# Mutating a minibinder against a DciA family protein

The binder covers a largely hydrophobic helical face of its target, along with neighboring polar and charged residues. The target is a partial DciA family protein (Dna[CI] antecedent) from Candidatus Erwinia haradaeae, and the binder is a 73-residue helical minibinder. All structures and outcomes here are computed, and none is measured.

Target sequence: MRDHQPQLAQSFLEKAQKKSILQYIYQRITILNEVRLLSYKVIPESLHPWYNIANIHQNTLILNAANANYLMCLHYEKSNLLKTLQEKLLPSLKFIHIRIDPTITTQAAKITQDHHDRFYIDSE

Starting binder sequence: SEEEAEEIYEEYKARLEELLDEEMTEEVLKLATILNKETRKESPYLSEASYKRIIAKQALDIVEELAEEMENQ

Computed backbone of the complex, before any changes:
């Protein structure tokens, strides 16, 4: 935080800027969620719990993958995903970047527990 | 773990409050939660703590980029 944090916050929170901030949040989250839903039509269902849409910045879509194995799986889907997004939602999109986010592994552990109760994943 | 997700959520919320104020942070997180209702239905396996963390991170990334853009023009 800069030594002018109260001044910066006040600049953001000026009357017109408050409305602008909420509108910006609305637009950005809406598009990220549309990207996520469209990605489910391209990316195999088995991968859906193991990635999320992090952000779009400078015509680059940033994906988080649970680990290096899922990063590799998603890597093979990049060109199809990029093409689909360019055609249907984001014509200016240029790149997809995939990075590892360990917090997705916490989500994966819960899913594995639920599936283990019904079926043994490796041998069934 | 859920405890880990809750700790991370509080970190993200505190960083939002540094850029905004407490009232605006609550409005942003409320809006983000509303906008993510459809996505939440597609991810029923997520704990409430993990879901809140994801939403808070999404909101924080967007607000940080906006603040950065306003400083740089």

Initially, binder helices 2 and 3 lie over target I21, L22, I25, Y26 and I29, and the loop between them reaches target P49 and Q107. Each candidate is made from the best design so far, and its mutations carry forward only if predicted binding improves.

## E to Q at position 17, L to R at 31, R to V at 53, A to D at 59

The predicted outcome of these four mutations is a large loss of binding. No reliable pose emerges, so the cause is uncertain. Beforehand, binder L31 rests on target L22, I25 and Y26, and binder R53 hydrogen-bonds to target T103, while the other two positions lack steady contacts. New charges near the hydrophobic face may be costly.

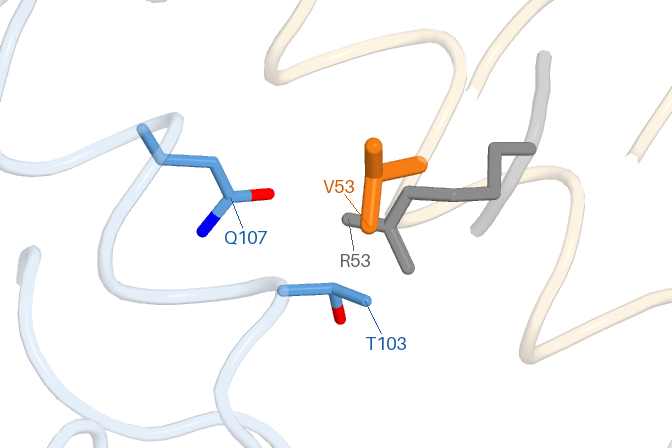
R to V at position 53, overlaid on the earlier pose, with the old side chain gray, the new one orange and target T103 and Q107 blue. Each close-up shows one of several predicted models, with close polar atoms joined by dashes; some don't hold up in repeat predictions, and the text doesn't count them.

## L to A at position 31

It would seem that L to A at position 31 leaves predicted affinity where it was. Alanine keeps target Y26 but loses L22 and I25. Binder V63 now reaches target I25, which may compensate.

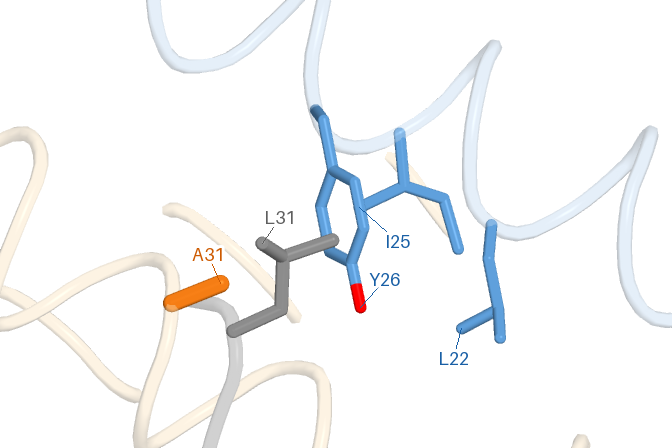
L to A at position 31, with target L22, I25 and Y26.

## V to I at position 28

Against the target, V to I at position 28 is predicted to make an essentially unchanged binder. Either side chain on helix 2 rests against target I25, and the added carbon finds no new partner.

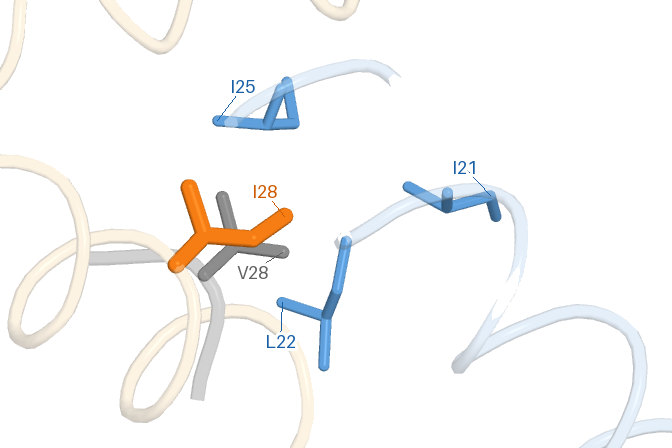
V to I at position 28, with target I21, L22 and I25.

## L to M at position 19, M to V at 24, L to S at 46, S to D at 47

With these mutations included, the binder is expected to track the best design so far closely. Position 24 keeps target K18 but loses I21 and L22, and loop position 46 releases target Q107. Binder M19 and D47 have no steady partners. In the shifted pose, a salt bridge from binder E27 to target K18 may offset the losses.

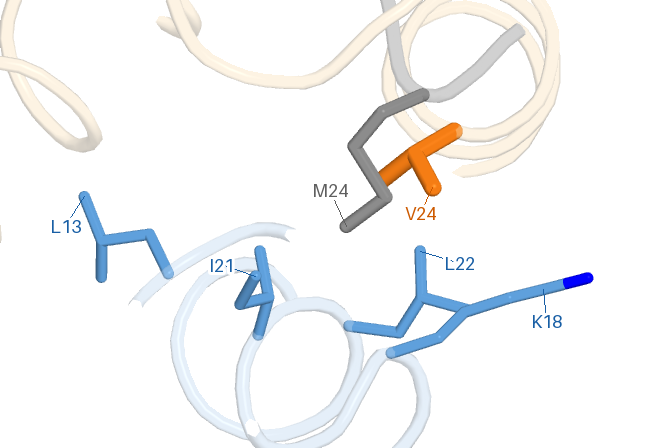
M to V at position 24, with target L13, K18, I21 and L22.

## Y to W at position 51

With Y to W at position 51 in place, the binder is predicted to outbind the best design so far, and the mutation is kept. Neither residue at this helix 3 position contacts the target steadily, so the benefit may be indirect: the pose shifts, and binder E42 gains a salt bridge to target R36.

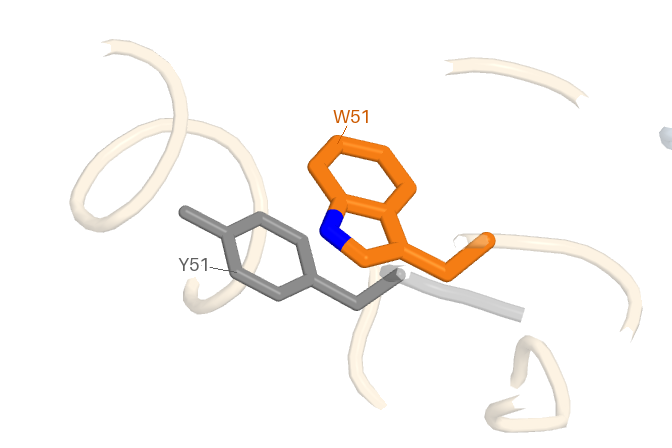
Y to W at position 51, with no target residue near enough to draw.

## A to P at position 59

Given A to P at position 59, the binder is expected to bind far worse. Alanine only grazes target I25, and the proline variant cannot be placed reliably. Proline lacks the backbone hydrogen that a helix uses for bonding, so it probably distorts helix 3.

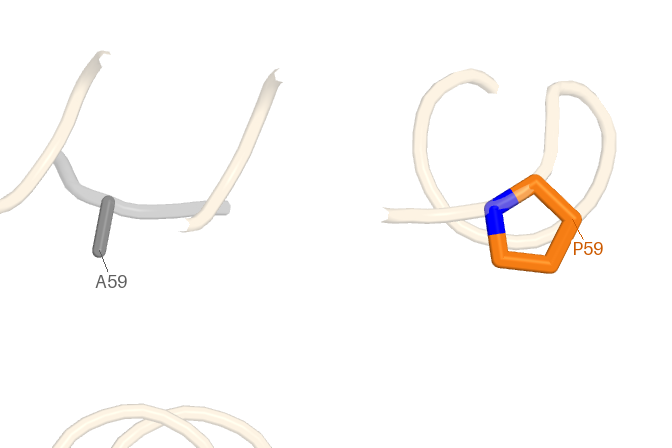
A to P at position 59, overlaid on the earlier pose, with no target residue near enough to draw.

## T to M at position 39, E to D at 42, L to Y at 46

The computed outcome of these three mutations is a gain in binding, and all carry forward. Binder M39 spans target N33 as well as R36. Position 42 trades its bonds to target R36 and Y40 for contact with L37. In the loop, where leucine only brushes target Q107, tyrosine rests against it and hydrogen-bonds to the backbone of target P49 and Y51. The pose shifts, and binder S43 bonds to target R36 and Y40. This candidate alone cannot apportion the credit.

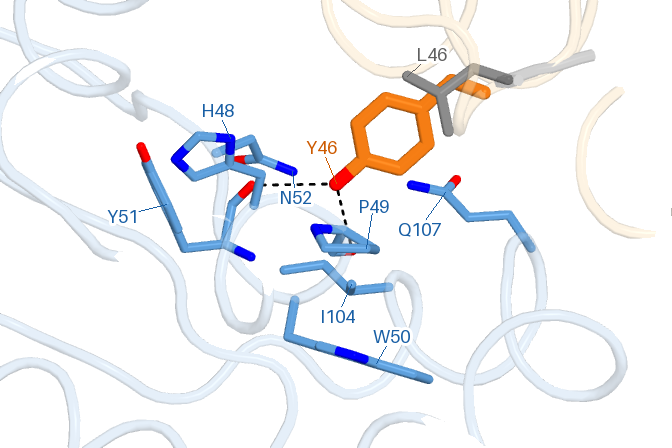
L to Y at position 46, with the old binder overlaid on the new pose near target P49, Y51 and Q107.

## M to I at position 24, Y to K at 45, E to D at 65, L to M at 66

These mutations seem to leave modelled affinity about where it was. The shorter binder D65 keeps its hydrogen bond to target N55 but loses H57 and the R28 salt bridge. Position 24 loses target L22, and position 45 loses target H48 and P49. Binder M66 adds target I21, and new salt bridges to target K18 in the shifted pose may help balance the exchange.

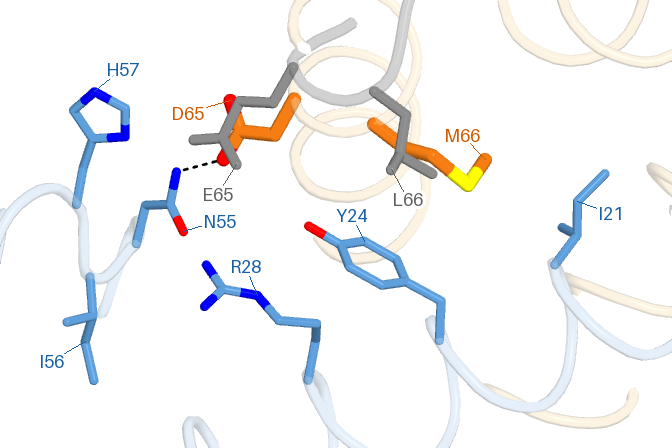
E to D at position 65 and L to M at 66, with target I21, Y24, R28, N55 and H57.

## D to E at position 42

D to E at position 42 makes for a worse predicted binder. Both acids touch target L37, but with glutamate, binder S43 loses its bond to target R36 and binder Y45 leaves target H48. Although other contacts form, this reversal suggests that the shorter acid better suits the end of helix 2.

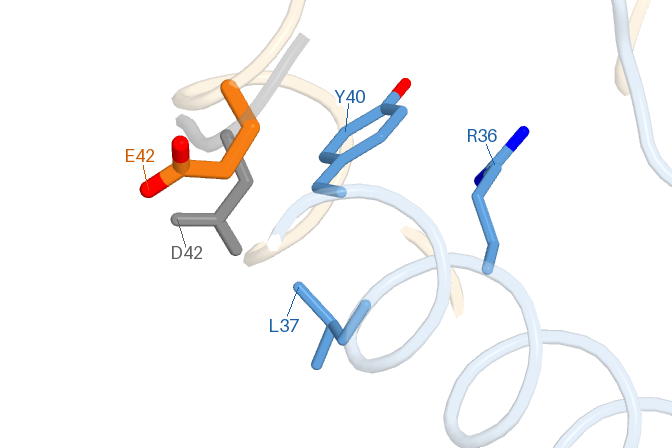
D to E at position 42, with target R36, L37 and Y40.

## S to V at position 1, K to D at 57, I to Y at 62, E to Y at 65

As long as these mutations are included, the binder is expected to fall far short of the best design so far. Position 62 leaves target I25 and R28 for S20 and I21 as the pose shifts. Position 65 forfeits its salt bridge to target R28 and hydrogen bonds to N55 and H57. Binder D57 removes a like-charge pairing with target R99, and position 1 stays marginal. The two bulky rings are plausible causes, though neither is isolated.

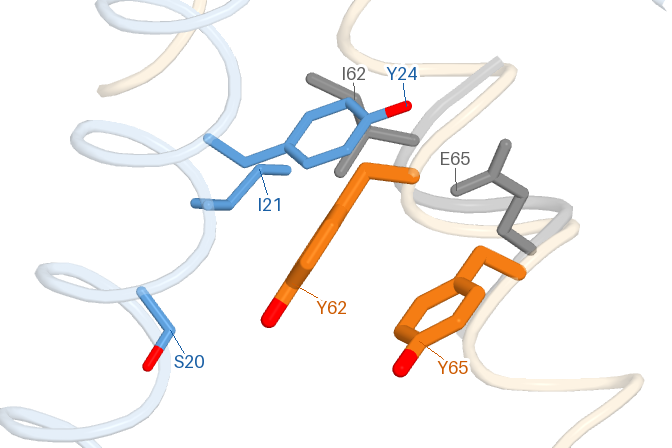
I to Y at position 62 and E to Y at 65, with the old binder overlaid on the new pose near target S20, I21 and Y24.

## L to F at position 35

With L to F at position 35, the modelled binder appears to match the best design so far. The ring retains target Y26 and I29 and adds T30, suggesting room for bulk but little reward for it.

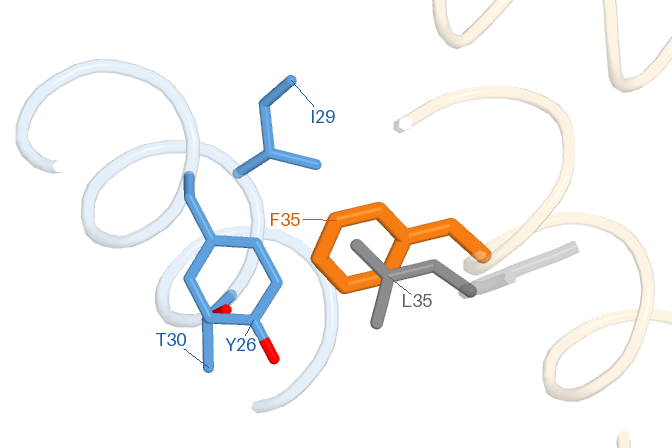
L to F at position 35, with target Y26, I29 and T30.

## M to L at position 24, E to R at 27, I to V at 54, I to L at 55

If the binder receives these mutations, it is predicted to bind much as before. Position 24 loses target I21, and position 27 still leans on target L22 despite its reversed charge. Binder V54 settles against target N52 while binder L55 loosens from target I29, so small packing changes may cancel.

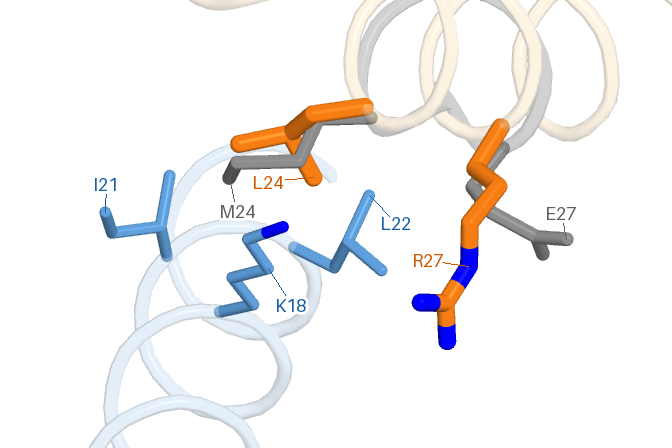
M to L at position 24 and E to R at 27, with target K18, I21 and L22.

## L to Y at position 31, L to F at 35, L to I at 66

The predicted outcome of this trio is no real change in binding. Binder Y31 keeps target Y26 and hydrogen-bonds to T30, while position 35 moves from target Y26 and I29 to T30 and N33. Binder I66 adds target I25, but binder S43 loses its bond to target R36, perhaps offsetting the gains.

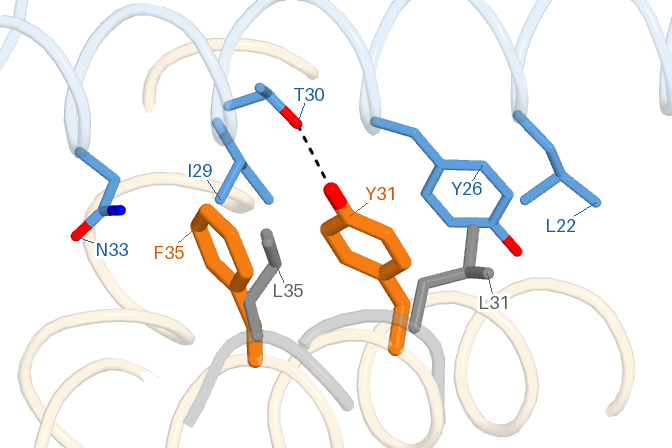
L to F at position 35 and L to Y at 31, with target Y26, I29, T30 and N33.

## Y to V at position 46

It would seem that Y to V at position 46 leaves computed affinity about the same. Valine loses the backbone bonds to target P49 and Y51 and the contact with Q107, merely skimming target I111. The contacts do not explain this tolerance, which cautions against crediting tyrosine for the earlier gain.

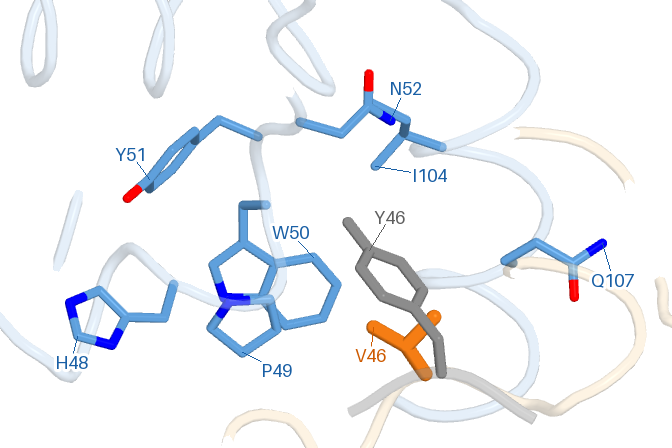
Y to V at position 46, with target P49, Y51 and Q107.

## V to F at position 63

Against the target, V to F at position 63 makes for a far worse predicted binder. Valine touches target I25, and phenylalanine adds I21, while binder M39 loses target R36. The ring may crowd the space between helix 3 and the target, despite its extra contact.

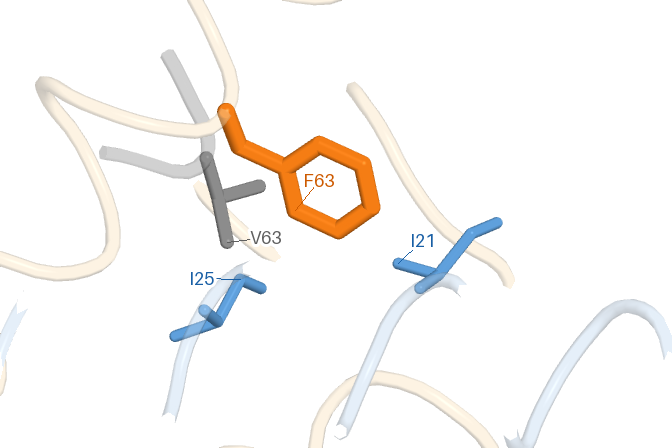
V to F at position 63, with target I21 and I25.

## D to S at position 21, L to I at 31, L to H at 35, M to A at 70

With these mutations included, the binder is expected to outbind the best design so far, and all four are kept. Binder H35 preserves packing against target Y26 and I29 and adds a hydrogen bond to T30, so its polar ring plausibly suits this mixed surface. Position 31 regains target L22. Position 21 gives up a salt bridge to target K18, and position 70 still has no steady partner. Individual contributions remain unresolved.

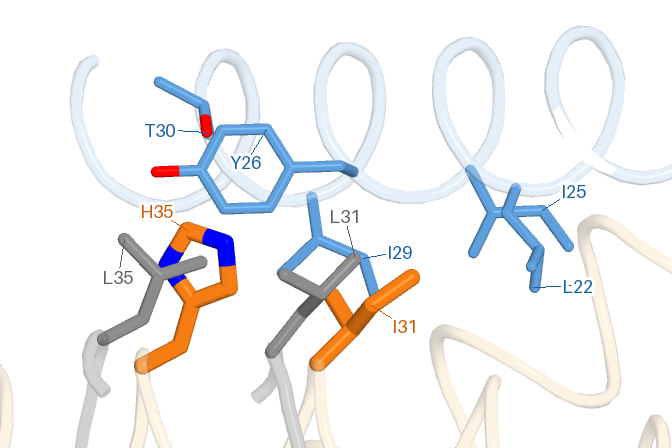
L to H at position 35 and L to I at 31, with target L22, Y26, I29 and T30.

## V to A at position 28, R to K at 53, Q to D at 58

With these mutations in place, the binder is predicted to fall far below the best design so far. Binder A28 still touches target I25. Binder K53 keeps the hydrogen bond to target T103 but loses the D101 salt bridge. Position 58 exchanges a hydrogen bond to the backbone of target I53 for a salt bridge with target R36. The pose shifts, possibly because the shorter side chains no longer anchor helix 3.

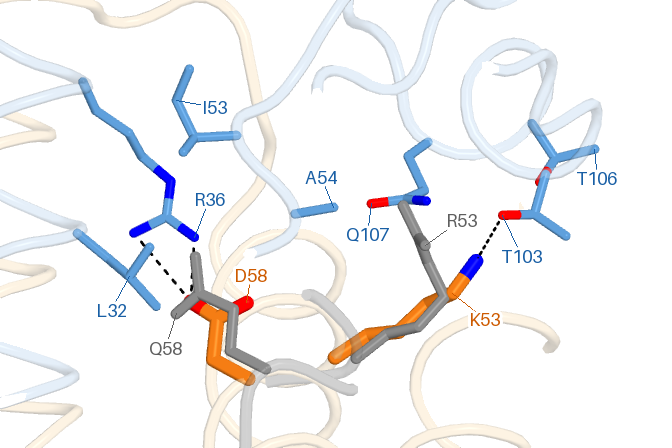
Q to D at position 58 and R to K at 53, with target L32, R36, I53, T103 and Q107.

## What the target wants from a binder

The best design overall is predicted to bind far better than the start. It carries binder S21, I31, H35, M39, D42, Y46, W51 and A70.

Final binder sequence: SEEEAEEIYEEYKARLEELLSEEMTEEVLKIATIHNKEMRKDSPYYSEASWKRIIAKQALDIVEELAEEAENQ

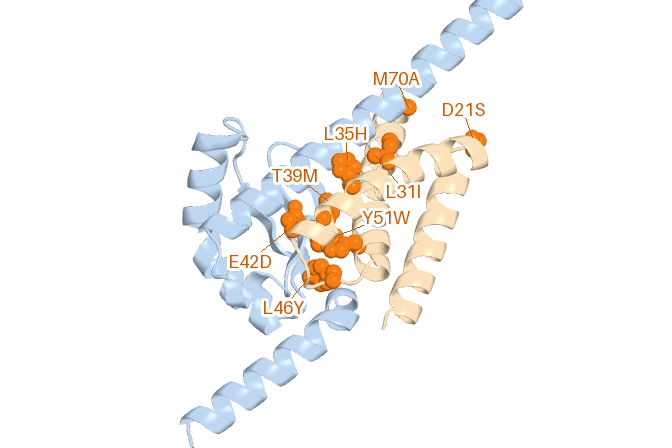
The final complex, with the target pale blue, the binder pale orange and side chains that differ from the start as orange spheres.

The predictions favor moderately sized hydrophobic side chains at binder positions 24, 28, 31, 62 and 66, covering the target helix around I21 to Y26, with some latitude in their identity. Further along helix 2, the favored combinations place histidine at 35 against target T30 and methionine at 39 against target N33 and R36. Single mutations support aspartate over glutamate at 42 and tryptophan over tyrosine at 51.

On helix 3, the favored design keeps long polar side chains: binder R53 for target D101 and T103, binder Q58 for the backbone of target I53, and binder E65 for target R28, N55 and H57. Aspartate at 65 is tolerated in one combination, and the hydrogen bonds of binder Y46 appear dispensable.

The predictions disfavor proline at binder position 59 and phenylalanine at 63. Less certainly, because these mutations come only in groups, they also disfavor charges at 31 and 59, tyrosines at 62 and 65, and shorter side chains at 28, 53 and 58.